Client: What are the target and the starting design, and how do they sit together?

Consultant: The target is a bacterial Ig-like domain-containing protein from Bacillota: MDTDTAQLSVNGVTVTPQESNYPPNTKRIVFKWKNDTNKQLLCEQSFGIQKKINGKWEDVYPDVAVGFSQEQIILDAHTQITHIYEISKYTNEIPIGQYRVISPVLVPVKKNTYDSQILSGEFPID

The starting binder is a nanobody: EVQLQASGGGLVQAGGSLRLSCAASGSISNIKSRAWYRQSPGKERELVAKSSSRGIYYADSVKGRFTISNDAAKNTVDLQMNSLKPEDTAVYYCNAMYTIIEGGRELLVPVWGQGTQVTVSS

Predicted starting complex, target first:
Amino acid sequence: MDTDTAQLSVNGVTVTPQESNYPPNTKRIVFKWKNDTNKQLLCEQSFGIQKKINGKWEDVYPDVAVGFSQEQIILDAHTQITHIYEISKYTNEIPIGQYRVISPVLVPVKKNTYDSQILSGEFPID
Amino acid sequence: EVQLQASGGGLVQAGGSLRLSCAASGSISNIKSRAWYRQSPGKERELVAKSSSRGIYYADSVKGRFTISNDAAKNTVDLQMNSLKPEDTAVYYCNAMYTIIEGGRELLVPVWGQGTQVTVSS
Repeated sequence: MDTDTAQLSVNGVTVTPQESNYPPNTKRIVFKWKNDTNKQLLCEQSFGIQKKINGKWEDVYPDVAVGFSQEQIILDAHTQITHIYEISKYTNEIPIGQYRVISPVLVPVKKNTYDSQILSGEFPID
Repeated sequence: EVQLQASGGGLVQAGGSLRLSCAASGSISNIKSRAWYRQSPGKERELVAKSSSRGIYYADSVKGRFTISNDAAKNTVDLQMNSLKPEDTAVYYCNAMYTIIEGGRELLVPVWGQGTQVTVSS
């Protein structure tokens, strides 16, 4: 998936970390997912991590053998939820830098029909 | 434009095995994922196993006992269920996600088969 040039946002949906910064090798990060749209969204629990290097987002490859639950999270219209990203189940090391989590979301376009988009949330390690 | 038909359920004693099959018809080249879900009385439907271009997923409760596989000759996705336990008792549903082109966009559509009852007695 080539996401280094794509805009990774869904209008009316925000993904923000609960804290303003995190120390190196943080193990888990709590994010707030806020749905300000009129649509019920189906969010995936799987995620990728990217690091900003020389102004571009580059993939952080996982270095632990872990499978994510593929159960979808329902994010109702005009609600917000918290979701925990277990960083340590993805990588053993996360050094200082600017990062983002990326995760698929299904956005209804009509009855029983969805557009697949990507949510992202930035977080600093410092 | 994709239709699914599940079969293979039944009554089996604990420790036994069953094989479920889900036959797909229609625009089968447009299918992006195939999955098995189950629902026990009074509980929400849960994902059991899923096969897609991103690989194969199993719920923790069935890992090592259940195997999902495709049978290209029959156009089925099968769920081999071994070492069955009473807690595996549920109605099992197969599911697929397929794509359509509408307004120049590629969109995803879920489709469900009818459920097949699996009952595991002790």

Numbering is sequential along each chain, not an antibody scheme. Every structure and outcome here is computed, and none is measured.

The binder's CDR3 lies along the target's 109–115 stretch. Its CDR2 reaches the target's Ser46, Ser69 and Gln70, while framework Leu47 meets the target's Gln70 and Glu71.

Client: In CDR3, Leu108 makes a backbone hydrogen bond with the target's Tyr114. Is Leu108→Thr a gain or a loss for binding?

Consultant: A predicted loss, with no reliable pose. Threonine has the same backbone groups, so leucine's larger, greasier side chain may help seat the loop.

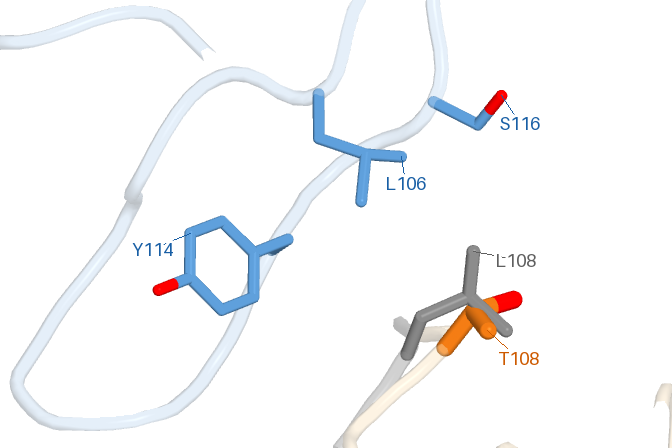
Leu108→Thr overlaid on the earlier pose near the target's Leu106, Tyr114 and Ser116, with the old side chain gray, the new one orange and target residues blue. Here and below, any dashes link polar atoms that lie close in one sampled model; the description keeps to bonds found in a majority of the models.

Client: The binder's Leu107 rests against the target's Val109, Thr113, Tyr114 and Asp115. What is the expected affinity change for Leu107→Ser?

Consultant: A decrease, and the mutant finds no convincing placement. Small, polar serine probably leaves that patch uncovered.

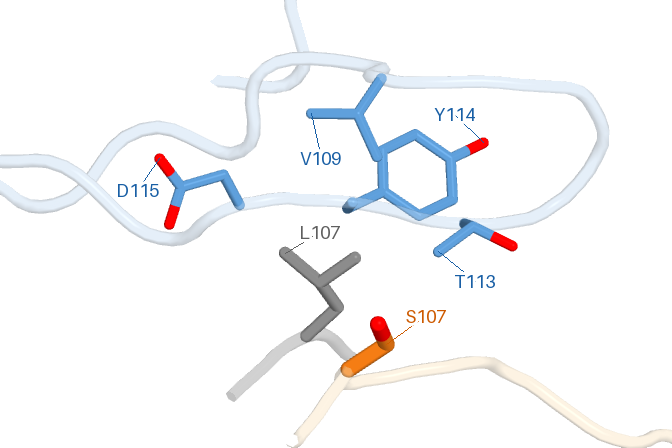
Leu107→Ser overlaid on the earlier pose, with the target's Val109, Thr113, Tyr114 and Asp115.

Client: Glu102 in CDR3 forms a salt bridge with the target's Lys110. Would Glu102→Asp help or hurt?

Consultant: It is predicted to hurt, leaving the docking uncertain. Aspartate keeps the charge but is one carbon shorter, so reach may matter.

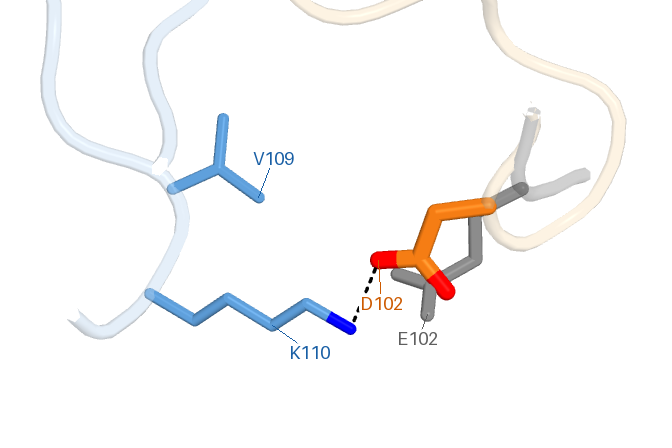
Glu102→Asp beside the target's Val109 and Lys110.

Client: Tyr57 in CDR2 lies against the target's Ser69 and Gln70. What happens to binding with Tyr57→Gln?

Consultant: Predicted binding goes down, and no clear pose emerges. Flexible, polar glutamine may be a poor replacement for the ring's packing surface.

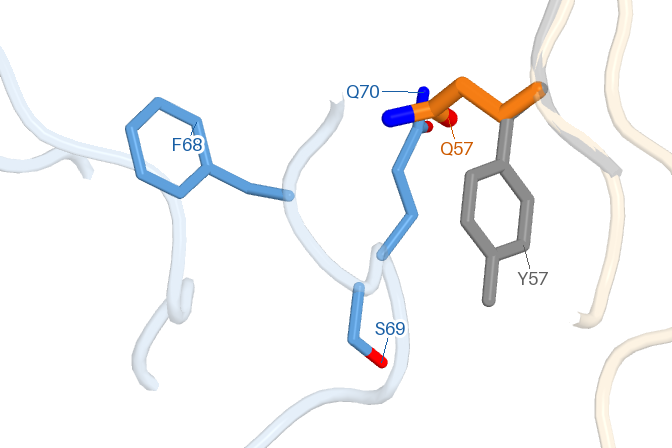
Tyr57→Gln overlaid on the earlier pose, with the target's Phe68, Ser69 and Gln70.

Client: Ile100 in CDR3 only grazes the target's Thr113. Would Ile100→His compromise the binder's hold?

Consultant: Yes, in the prediction, which gives no dependable complex. So faint a contact doesn't explain that; isoleucine may instead support the loop's shape.

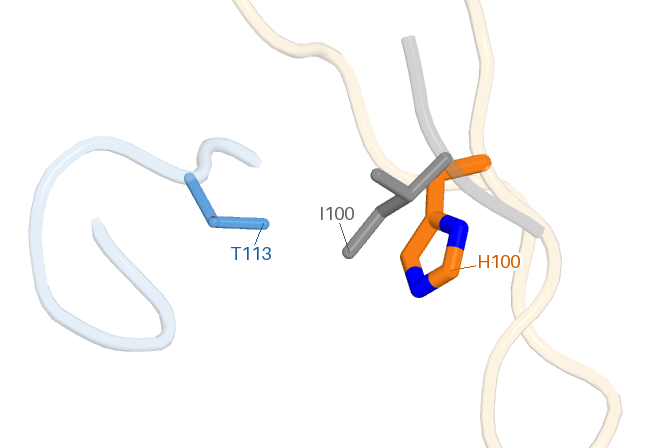
Ile100→His near the target's Thr113.

Client: The binder's Val109 packs against the target's Thr113. Is Val109→Asn a gain or a loss?

Consultant: A computed loss, without a trustworthy pose. Valine favors an extended backbone and offers nonpolar contact, and asparagine plausibly gives up both.

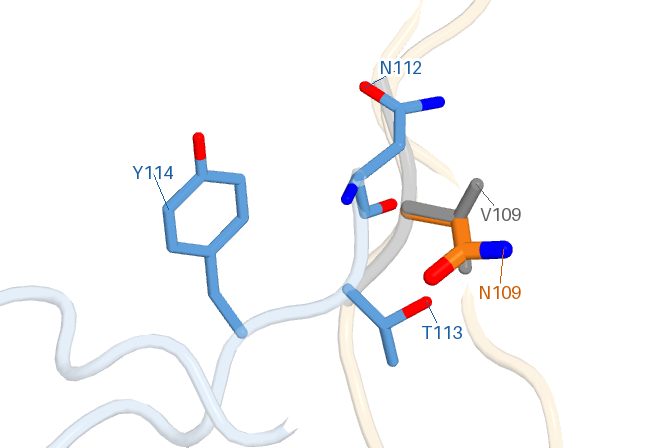
Val109→Asn overlaid on the earlier pose, with the target's Asn112, Thr113 and Tyr114.

Client: Back at the binder's Leu107, on the target's Val109 and residues 113–115, what affinity change is expected for Leu107→Trp?

Consultant: A decrease, with the binder's position unresolved. Since serine also fares worse, the site seems to suit a medium-sized hydrophobic residue.

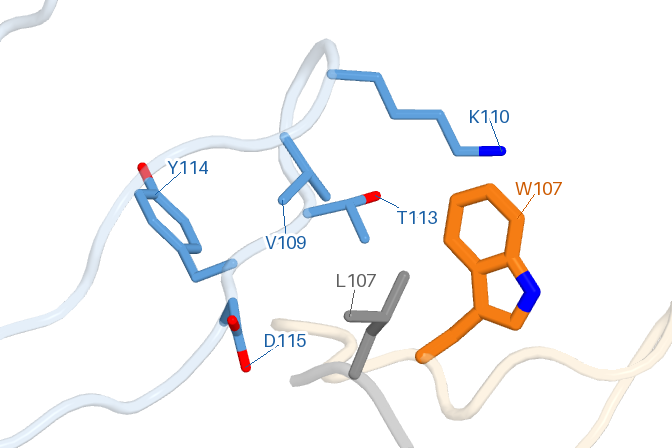
Leu107→Trp overlaid on the earlier pose, with the target's Val109, Lys110, Thr113, Tyr114 and Asp115.

Client: Would Tyr57→Phe help or hurt, where the binder's ring meets the target's Ser69 and Gln70?

Consultant: The prediction says hurt, and offers no firm pose. Only a hydroxyl is removed, and tyrosine's packing contacts don't explain why that matters.

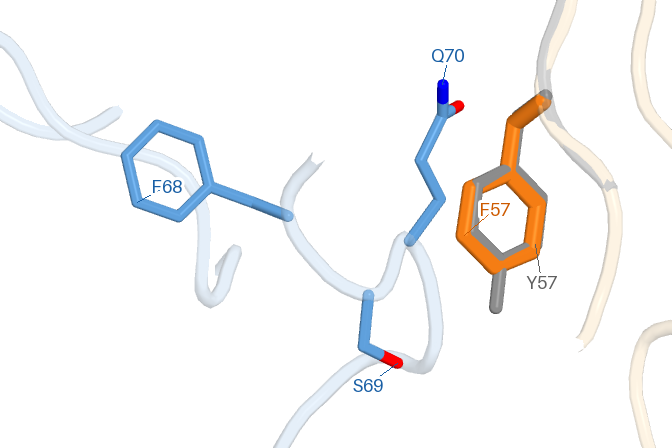
Tyr57→Phe overlaid on the earlier pose, with the target's Phe68, Ser69 and Gln70.

Client: What happens with Tyr57→Pro, at that same contact with the target's Ser69 and Gln70?

Consultant: Modelled binding goes down, and the mutant has no credible docking. Proline lacks a backbone NH and could distort the binder's strand.

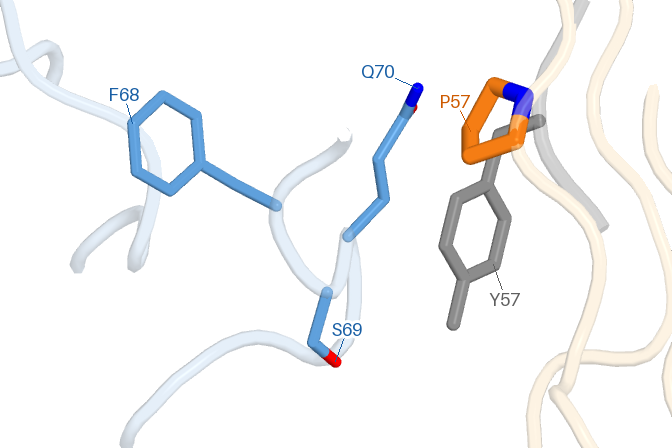
Tyr57→Pro overlaid on the earlier pose, with the target's Phe68, Ser69 and Gln70.

Client: Pro110 in CDR3 touches the target's Asn112 and Tyr114, and its backbone hydrogen-bonds to Asn112. Would Pro110→Glu compromise the hold?

Consultant: No, the predicted hold tightens greatly, making this the best design so far. Glu110 gives up the packing but bonds backbone to backbone with the target's Asn112, and the binder's Arg54 gains a salt bridge to the target's Asp63. Removing proline's ring frees an NH and may let the loop pair better with the target. Glutamate's own charge has no evident partner.

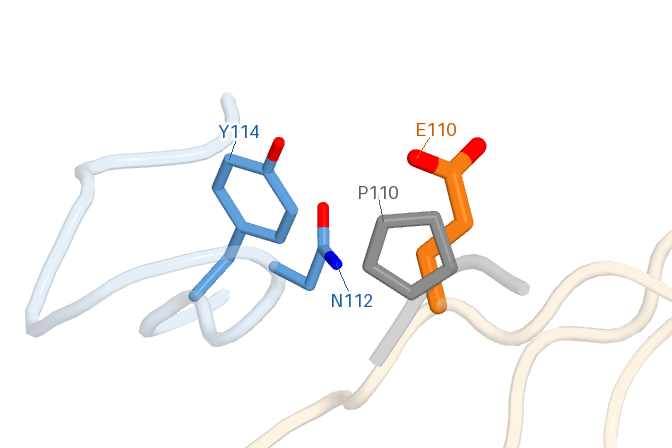
Pro110→Glu beside the target's Asn112 and Tyr114.

Client: From that design, where the binder's Glu110 bonds to the backbone of the target's Asn112, is Glu110→Gly a gain or a loss?

Consultant: A predicted loss, so Glu110 stays. The backbone bond survives, but the binder shifts. Its Tyr57 trades the target's Gln70 for Ala65, and its Arg54 loses a hydrogen bond to the target's Ser46. Glycine may be too flexible where proline is too constrained.

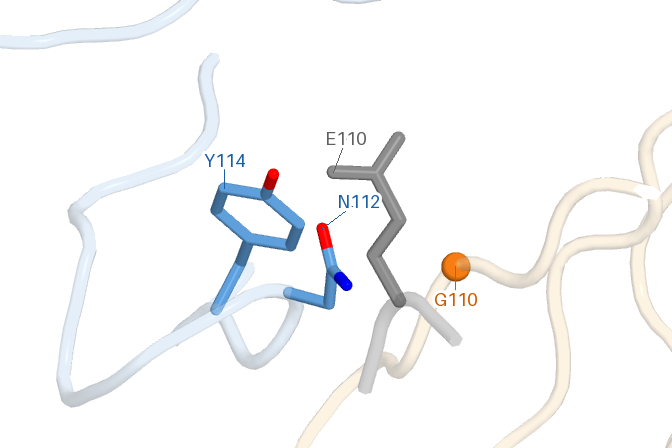
Glu110→Gly beside the target's Asn112 and Tyr114.

Client: With Glu110 in place, the binder's Tyr57 still rests on the target's Ser69 and Gln70. What affinity change is expected for Tyr57→Leu?

Consultant: A large predicted increase, and this becomes the best design so far. The binder repositions, setting Leu57 against the target's Gln45, Ala65 and Phe68. Framework Tyr37 now hydrogen-bonds to that Gln45, and framework Leu47 packs against it. The gain comes despite the binder's Arg54 losing its bond to the target's Ser46, and the binder's Glu44 nearing the like-charged target Glu71.

A compact, branched hydrophobe probably fits this neighboring patch better than a ring. However, the glutamine, phenylalanine and proline mutants all carry Pro110, so they are not direct comparisons with leucine.

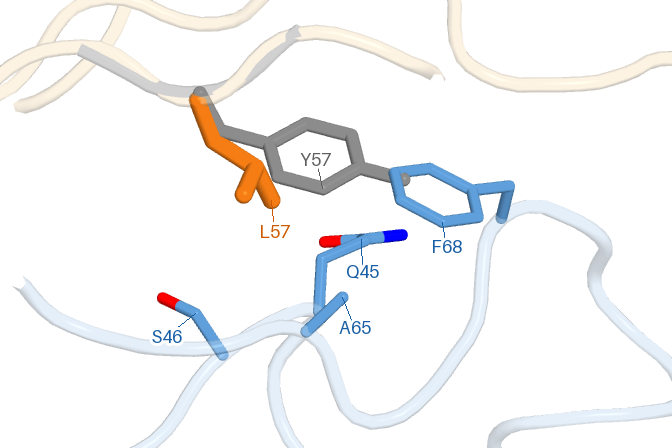
Tyr57→Leu with the old binder overlaid on the new pose, showing the target's Gln45, Ser46, Ala65 and Phe68.

Client: In this design, the binder's Leu108 keeps its backbone bond to the target's Tyr114 and also touches Ser116. Would Leu108→Phe help or hurt?

Consultant: It is predicted to hurt badly. Both local contacts persist, but the binder's Leu47 loses a backbone bond with the target's Phe68, and its Leu57 leaves the target's Gln45. The bulkier ring may tilt the binder enough to loosen that distant patch. Taken with threonine, this suggests leucine is about the size needed.

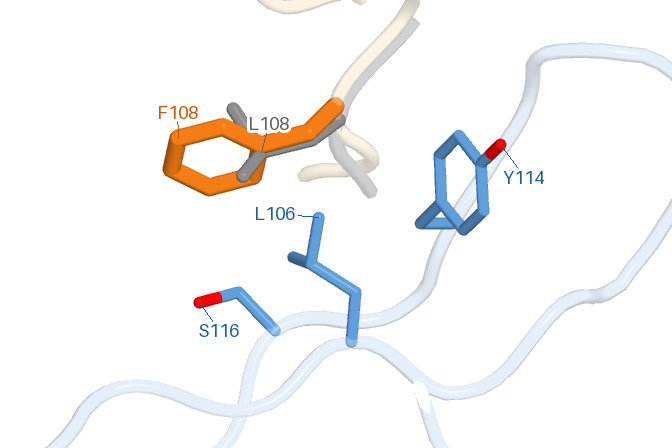
Leu108→Phe beside the target's Leu106, Tyr114 and Ser116.

Client: In the best design so far, Arg54 in CDR2 forms salt bridges with the target's Asp59 and Asp63. What happens with Arg54→Ile?

Consultant: Computed binding drops sharply. Ile54 makes no lasting contact with the target. The binder also loses its Lys50 salt bridge to the target's Glu44, its Leu47 packing against Gln45 and its Ala59 packing against Phe68. A short, neutral side chain cannot pair with the aspartates, and losing that anchor probably unsettles the neighbors.

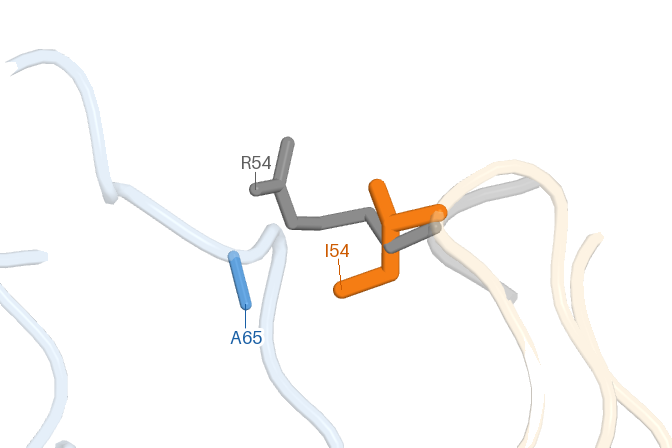
Arg54→Ile with the old binder overlaid on the new pose, showing the target's Ala65.

Client: Would Arg54→Ala compromise the hold, at that same link to the target's Asp59 and Asp63?

Consultant: Yes, severely, according to the prediction. Ala54 has no stable partner, and the pose moves. The binder's Leu57 picks up the target's Gln70, while its Tyr37 and Leu47 let go of the target's Gln45. Small and bulky neutral replacements both fare far worse, which points to arginine's charge and reach.

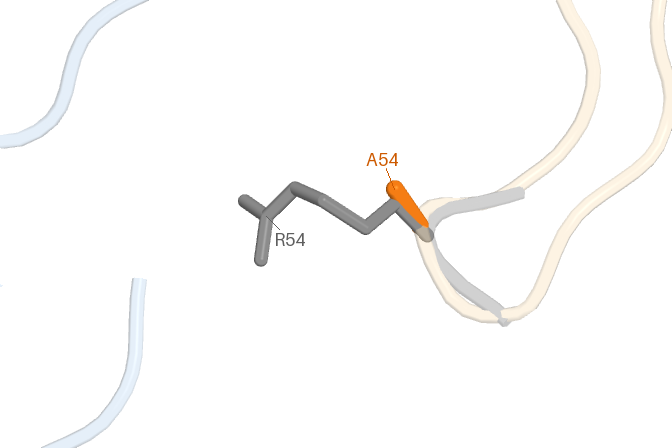
Arg54→Ala with the old binder overlaid on the new pose, and no target residue close enough to draw.

Client: Which design is best overall?

Consultant: The one carrying Tyr57→Leu + Pro110→Glu, which has a confidently modelled interface and is predicted to bind far better than the start.

Its sequence is: EVQLQASGGGLVQAGGSLRLSCAASGSISNIKSRAWYRQSPGKERELVAKSSSRGILYADSVKGRFTISNDAAKNTVDLQMNSLKPEDTAVYYCNAMYTIIEGGRELLVEVWGQGTQVTVSS

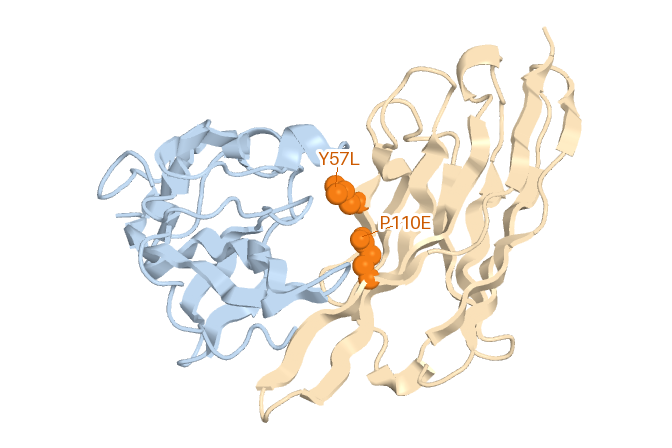
The whole final complex, with the target pale blue, the binder pale orange and the side chains that differ from the start as orange spheres.

Client: So what does this target want from a binder?

Consultant: The predictions favor gripping two regions at once. Along the target's 109–116 stretch, they favor backbone pairing from binder positions 108 and 110 to Tyr114 and Asn112. That goes with medium-sized hydrophobes at the binder's 107 and 108, valine at 109, isoleucine at 100, and glutamate rather than proline or glycine at 110. The binder's Glu102 and Arg105 supply opposite charges for the target's Lys110 and Asp115.

In the other region, they favor leucine at binder position 57 against the target's Gln45, Ala65 and Phe68, supported by framework Tyr37 and Leu47. The target's acidic residues suit long, positive side chains: the binder's Arg54 for Asp59 and Asp63, and its Lys50 for Glu44.

On the binder, the predictions argue against large rings or small polar residues at 107 and 108, a shorter acid at 102, and loss of the positive charge at 54.